# Editing a nanobody against a DUF2958 protein

The nanobody covers a patch of strands, with neighbouring loops and a helix, on a DUF2958 domain-containing protein from Flavobacteriaceae. The patch mixes greasy side chains with acidic ones.

Target: MKLINDELTKRFKEVGRQNKNPLVIAKFFDPAGSATWYATEYDGETNICFGYVTGLAFDEWGSFSITELEAIKRPFGLTIERDIHFKEIPFNTLMNTNF

Starting nanobody: QVQLVESGGGLVQAGGSLRLSCAASGRTDDTDVIGWFRQAPGKEREIVGAIYLLFDRPYYADSVRGRVTISRDYAQNTVYLQMNSLKPEDTAVYYCAARTKVFAGSIRDPSNYDYWGQGTQVTVSS

The predicted pose of the binder on its target:
Amino acid sequence: MKLINDELTKRFKEVGRQNKNPLVIAKFFDPAGSATWYATEYDGETNICFGYVTGLAFDEWGSFSITELEAIKRPFGLTIERDIHFKEIPFNTLMNTNF
Amino acid sequence: QVQLVESGGGLVQAGGSLRLSCAASGRTDDTDVIGWFRQAPGKEREIVGAIYLLFDRPYYADSVRGRVTISRDYAQNTVYLQMNSLKPEDTAVYYCAARTKVFAGSIRDPSNYDYWGQGTQVTVSS
């Protein structure tokens, strides 16, 4: 699945670099596991995001490659997916309502 | 290949400060993270802090939070670790390391880093 479309690319560019309480613009997830990637910034030249990653060894901020996420193969032909129903939300609000 | 050279280590009194430097050279265009690790005698190598180069975002381990700052000199391709309020337990060999693959692995795990400097000794006397 293509994780970042043209509309998301435009939206990441409009929002730009973020600091305190960043807006989470997109959510990606492993349908065969617990890993979730909450993207707040994206660099279109490198296809790399910055964001918050949950459900791996640690919940932590970091960079992650969209190219690498799109290449992940899971059991039964599953791949990493974008949550198409996800609505932008400030990070602190997301953490208070869901964690 | 990436070459990393640390400098700035030495002997300092408890409560003092040091600034470590990590000069990077070679093929650095693929580097995602420069991390600072330390290893005290008889202990495992542990992260102190790191910086995501593309986004200019630092990470600090809980054990040093509030006492360290990571900064960069883009012109000299150098990353600094400023350490303040040093304690005897900060005594260790400090390493800088480079991660060149951006995969969903922990920044804390030394096995995710491809290139390492030789290390610089920091000794904090009481």

Every structure and binding outcome here is computed, and none is measured. Numbering is sequential, without an antibody scheme. Edits are always to the binder, and each design is compared with the baseline, the best so far.

## R108L

Q: In CDR3, R108 rests on target F58 and forms a salt bridge with E60. Does predicted binding rise after R108L?

A: No, it falls. Leucine keeps neither contact, though that loss may not be the whole reason.

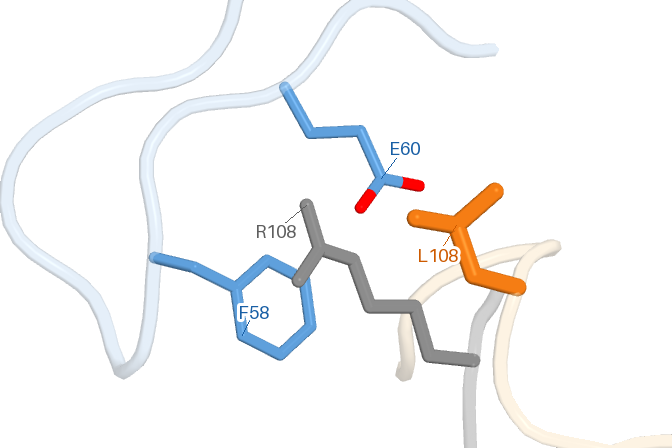
R108L beside target F58 and E60, with the old side chain gray, the new one orange and the target blue. Throughout, dashed lines are the polar contacts of just the one model drawn; the text follows the consensus of the predictions, so the two can differ.

## R57P/S106A/I107L

Q: CDR2's R57 bonds to target E41 and the Q18 backbone, and touches F50. In CDR3, S106 meets target F58 and E60, while I107 grazes E60. Is binding predicted to be better with R57P/S106A/I107L?

A: No, far worse, with no reliable placement on the target. Polar bonding groups disappear and proline constrains the backbone, but no single edit can be blamed.

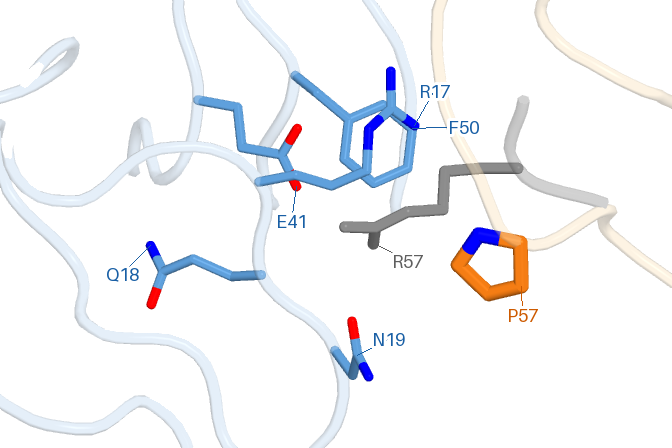
R57P, laid onto the earlier pose, near target R17, Q18, E41 and F50.

## F55P

Q: CDR2's F55 nestles against target E41, I48, C49, F50 and S63. What is the predicted effect of F55P?

A: Negative, and strongly so. The binder's position becomes uncertain, probably because proline cannot cover the surface the aromatic ring does.

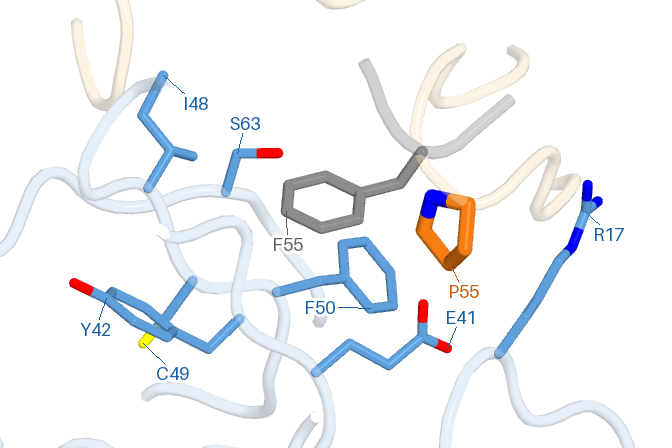
F55P near target E41, I48, C49, F50 and S63.

## Y52F

Q: CDR2's Y52 lies against target F50, G62 and S63 and hydrogen-bonds to the W61 backbone. Would swapping the baseline for Y52F improve predicted binding?

A: Yes, an improvement, and it becomes the baseline. The ring keeps its packing without the hydrogen bond, and binder R57 now leans on target R17. The hydroxyl may not repay the cost of leaving water.

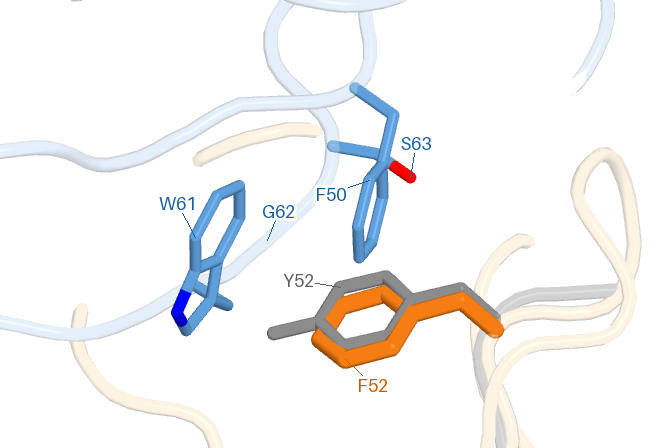
Y52F among target F50, W61, G62 and S63.

## K101R

Q: CDR3's K101 only brushes target E68. Does K101R weaken the modelled interaction?

A: No, it is essentially unaffected, and the baseline stays. Arginine keeps the charge but finds no lasting partner.

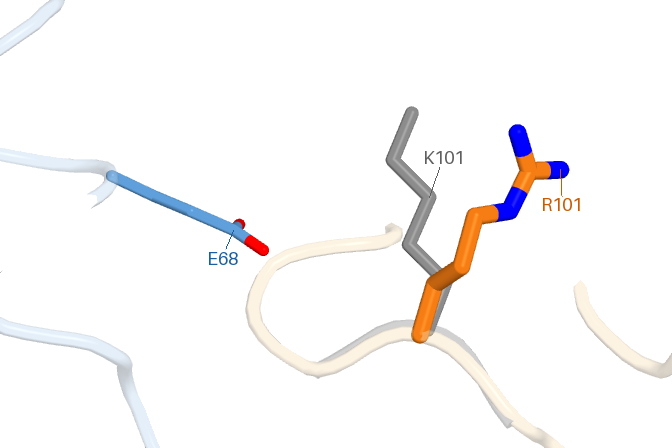
K101R near target E68.

## K101R/V102P/F103L

Q: In CDR3, K101 brushes target E68, V102 sits against I48, S63, F64 and S65, and F103 now only skims W37 and E68. Does predicted binding rise after K101R/V102P/F103L?

A: Yes, it rises, and all three carry forward. R101 and P102 touch the target lightly, while L103 settles against target F64, E68 and L69, with a backbone hydrogen bond to E68. Proline may shape the loop so that leucine fits, but their contributions cannot be separated.

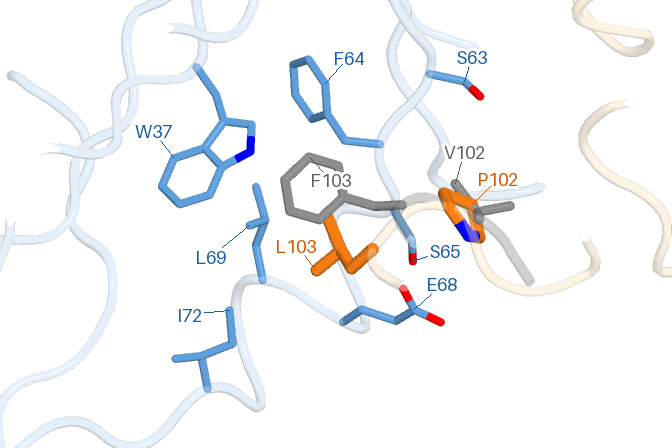
F103L and V102P near target S63, F64, S65, E68 and L69.

## R108T

Q: R108 still contacts target F58 and E60. Is binding predicted to be better with R108T?

A: No, about the same, so arginine stays. Threonine loses both contacts, as leucine did on an earlier baseline, so the salt bridge appears dispensable here.

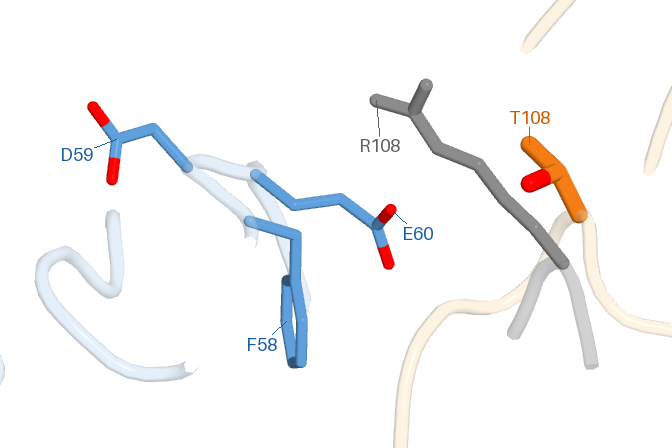
R108T near target F58, D59 and E60.

## F52V

Q: F52 covers target F50, G62 and S63. What is the predicted effect of F52V?

A: Negative, by a wide margin, with no dependable binding position. Valine is greasy too, but probably too short to replace a flat ring over glycine's exposed backbone.

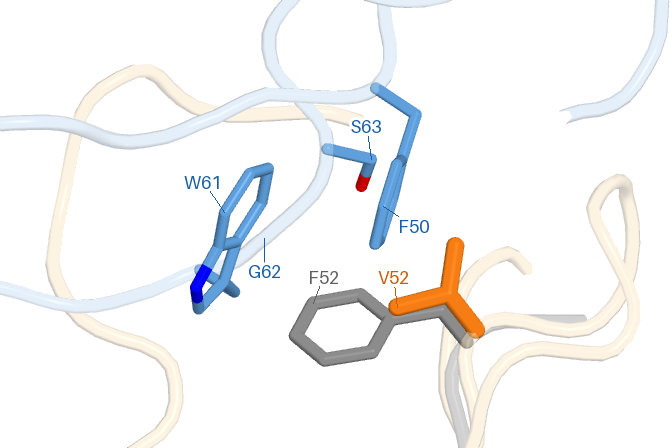
F52V among target F50, W61, G62 and S63.

## R57K

Q: R57 pairs with target E41, bonds to the Q18 backbone, and touches F50 and the like-charged R17. Would swapping the baseline for R57K improve predicted binding?

A: No, it is a lateral change and is not kept. Lysine leaves target R17 but preserves the other contacts, suggesting that either long, positive side chain serves.

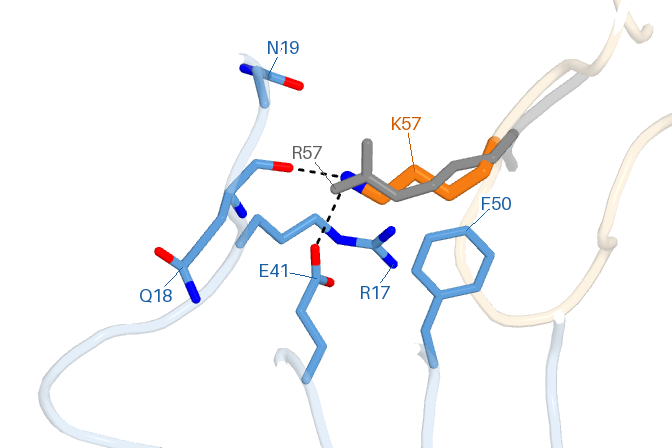
R57K near target R17, Q18, E41 and F50.

## R99F

Q: CDR3's R99 grazes target S63. Does R99F weaken the modelled interaction?

A: Yes, it does. Phenylalanine makes no stable contact, binder F55 loses target S63, and binder R57 shifts away from target R17. Arginine may help indirectly by organizing the loops.

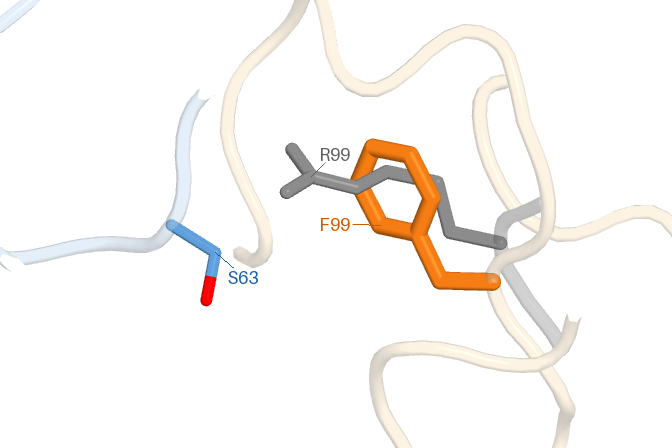
R99F near target S63.

## S106T

Q: S106 touches target F58 and hydrogen-bonds to E60. Does predicted binding rise after S106T?

A: No, it stays flat, and serine remains. Threonine makes the same contacts, so its extra methyl apparently adds little.

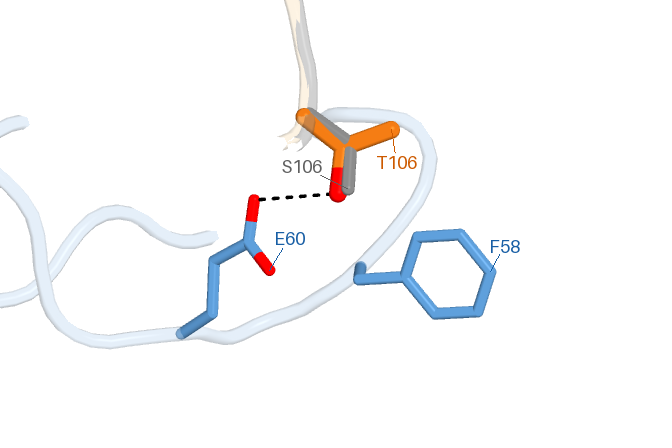
S106T beside target F58 and E60.

## R108G

Q: R108 lies on target F58 and pairs with E60. Is binding predicted to be better with R108G?

A: No, far worse. Both contacts go, binder P102 gains target S63, and binder R57 moves from target R17. Since threonine tolerates losing the same two contacts, glycine's flexibility may be the problem.

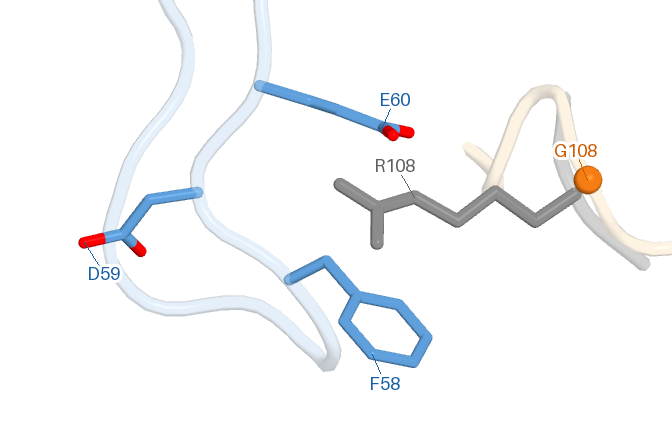
R108G near target F58, D59 and E60.

## F55G

Q: F55 contacts target E41, I48, C49, F50 and S63, and its backbone now bonds to R17. What is the predicted effect of F55G?

A: Negative, heavily so, and the binder cannot be placed with confidence. Glycine and proline fare alike, suggesting that the ring anchors CDR2.

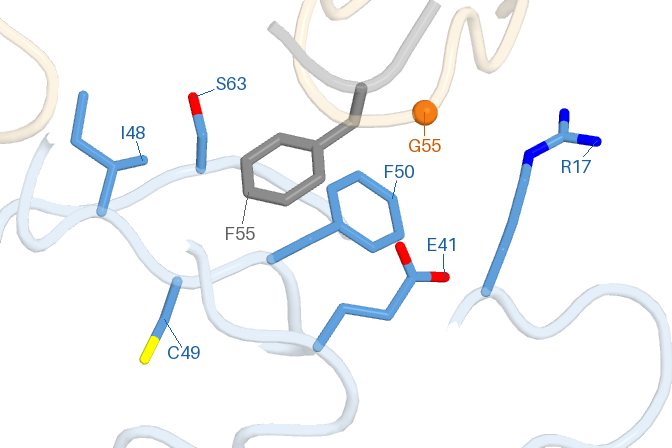
F55G near target R17, E41, I48, F50 and S63.

## A104L

Q: CDR3's A104 has no persistent target contact. Would swapping the baseline for A104L improve predicted binding?

A: Yes, an improvement, which carries forward. Leucine reaches target I72, and binder L103 gains target I48. Burying more greasy surface is the likely benefit.

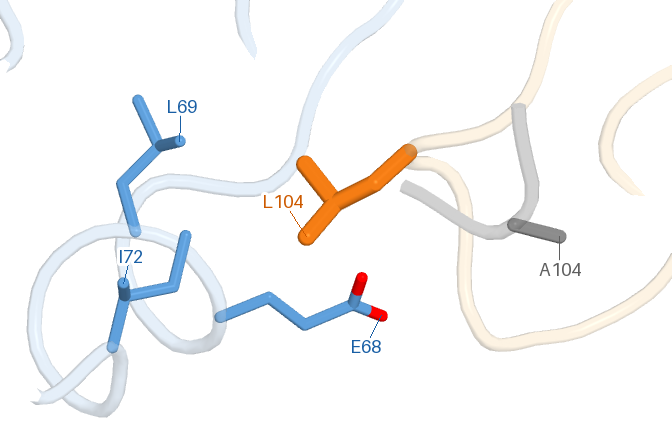
A104L near target E68, L69 and I72.

## T31I

Q: CDR1's T31 makes no regular contact with the target. Does T31I weaken the modelled interaction?

A: No, the interaction tightens, giving a new baseline. Isoleucine makes no regular contact either, so the contacts leave this gain unexplained.

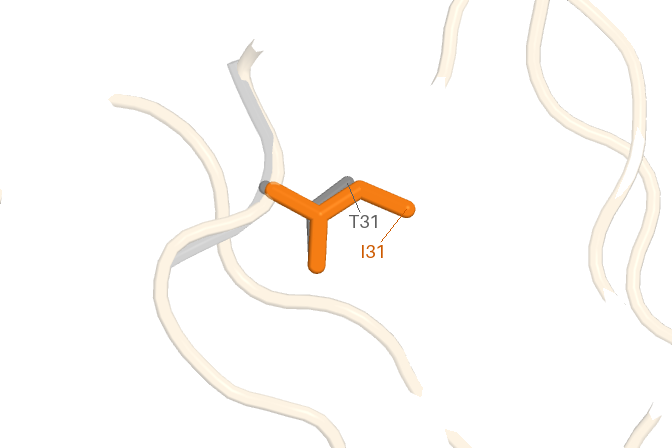
T31I, with no target residue close enough to draw.

## R101H

Q: R101 now forms a salt bridge with target E68. Does predicted binding rise after R101H?

A: No, it falls sharply. Histidine touches and hydrogen-bonds to target E68, but binder L103 loses target I48, F64 and S65. Binder F55 and P102 gain target S63 and I48, respectively. Shorter than lysine or arginine and mostly neutral, histidine may unseat the loop.

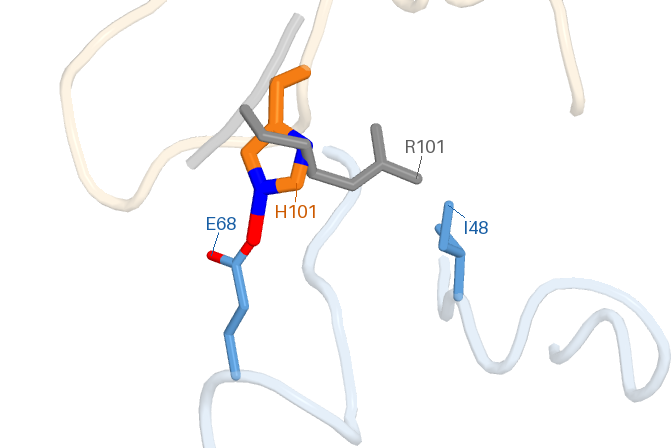
R101H near target I48 and E68.

## What this target wants

The best design carries T31I/Y52F/K101R/V102P/F103L/A104L. It has a confidently modelled interface and is predicted to bind far better than the start.

Final nanobody: QVQLVESGGGLVQAGGSLRLSCAASGRTDDIDVIGWFRQAPGKEREIVGAIFLLFDRPYYADSVRGRVTISRDYAQNTVYLQMNSLKPEDTAVYYCAARTRPLLGSIRDPSNYDYWGQGTQVTVSS

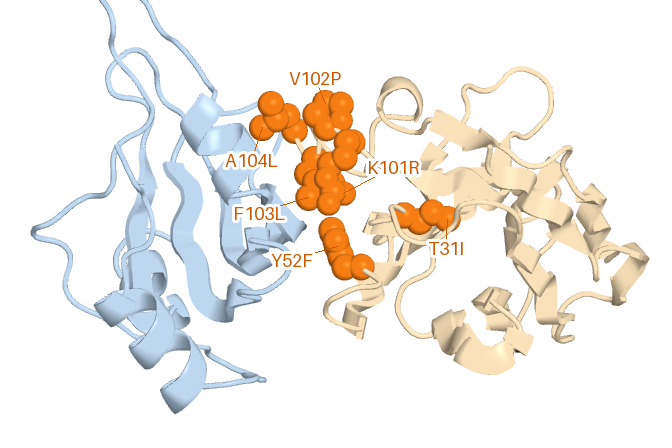
The final complex, target pale blue and binder pale orange, with changed side chains as orange spheres.

The predictions favor aromatic rings at binder positions 52 and 55, around target F50, with phenylalanine preferred to tyrosine at 52. They also favor leucine at 104 against target I72, and the combination of R101, P102 and L103, which sets L103 against target I48, F64 and S65.

Long, positive side chains suit binder position 57, facing target E41, and 101, facing target E68. Serine or threonine serves at 106, beside target E60, and arginine or threonine at 108. Isoleucine is favored at 31 for reasons that remain unclear.

The predictions argue against replacing either CDR2 ring with a small residue, and against R99F, R101H, R108L, R108G and the combined R57P/S106A/I107L.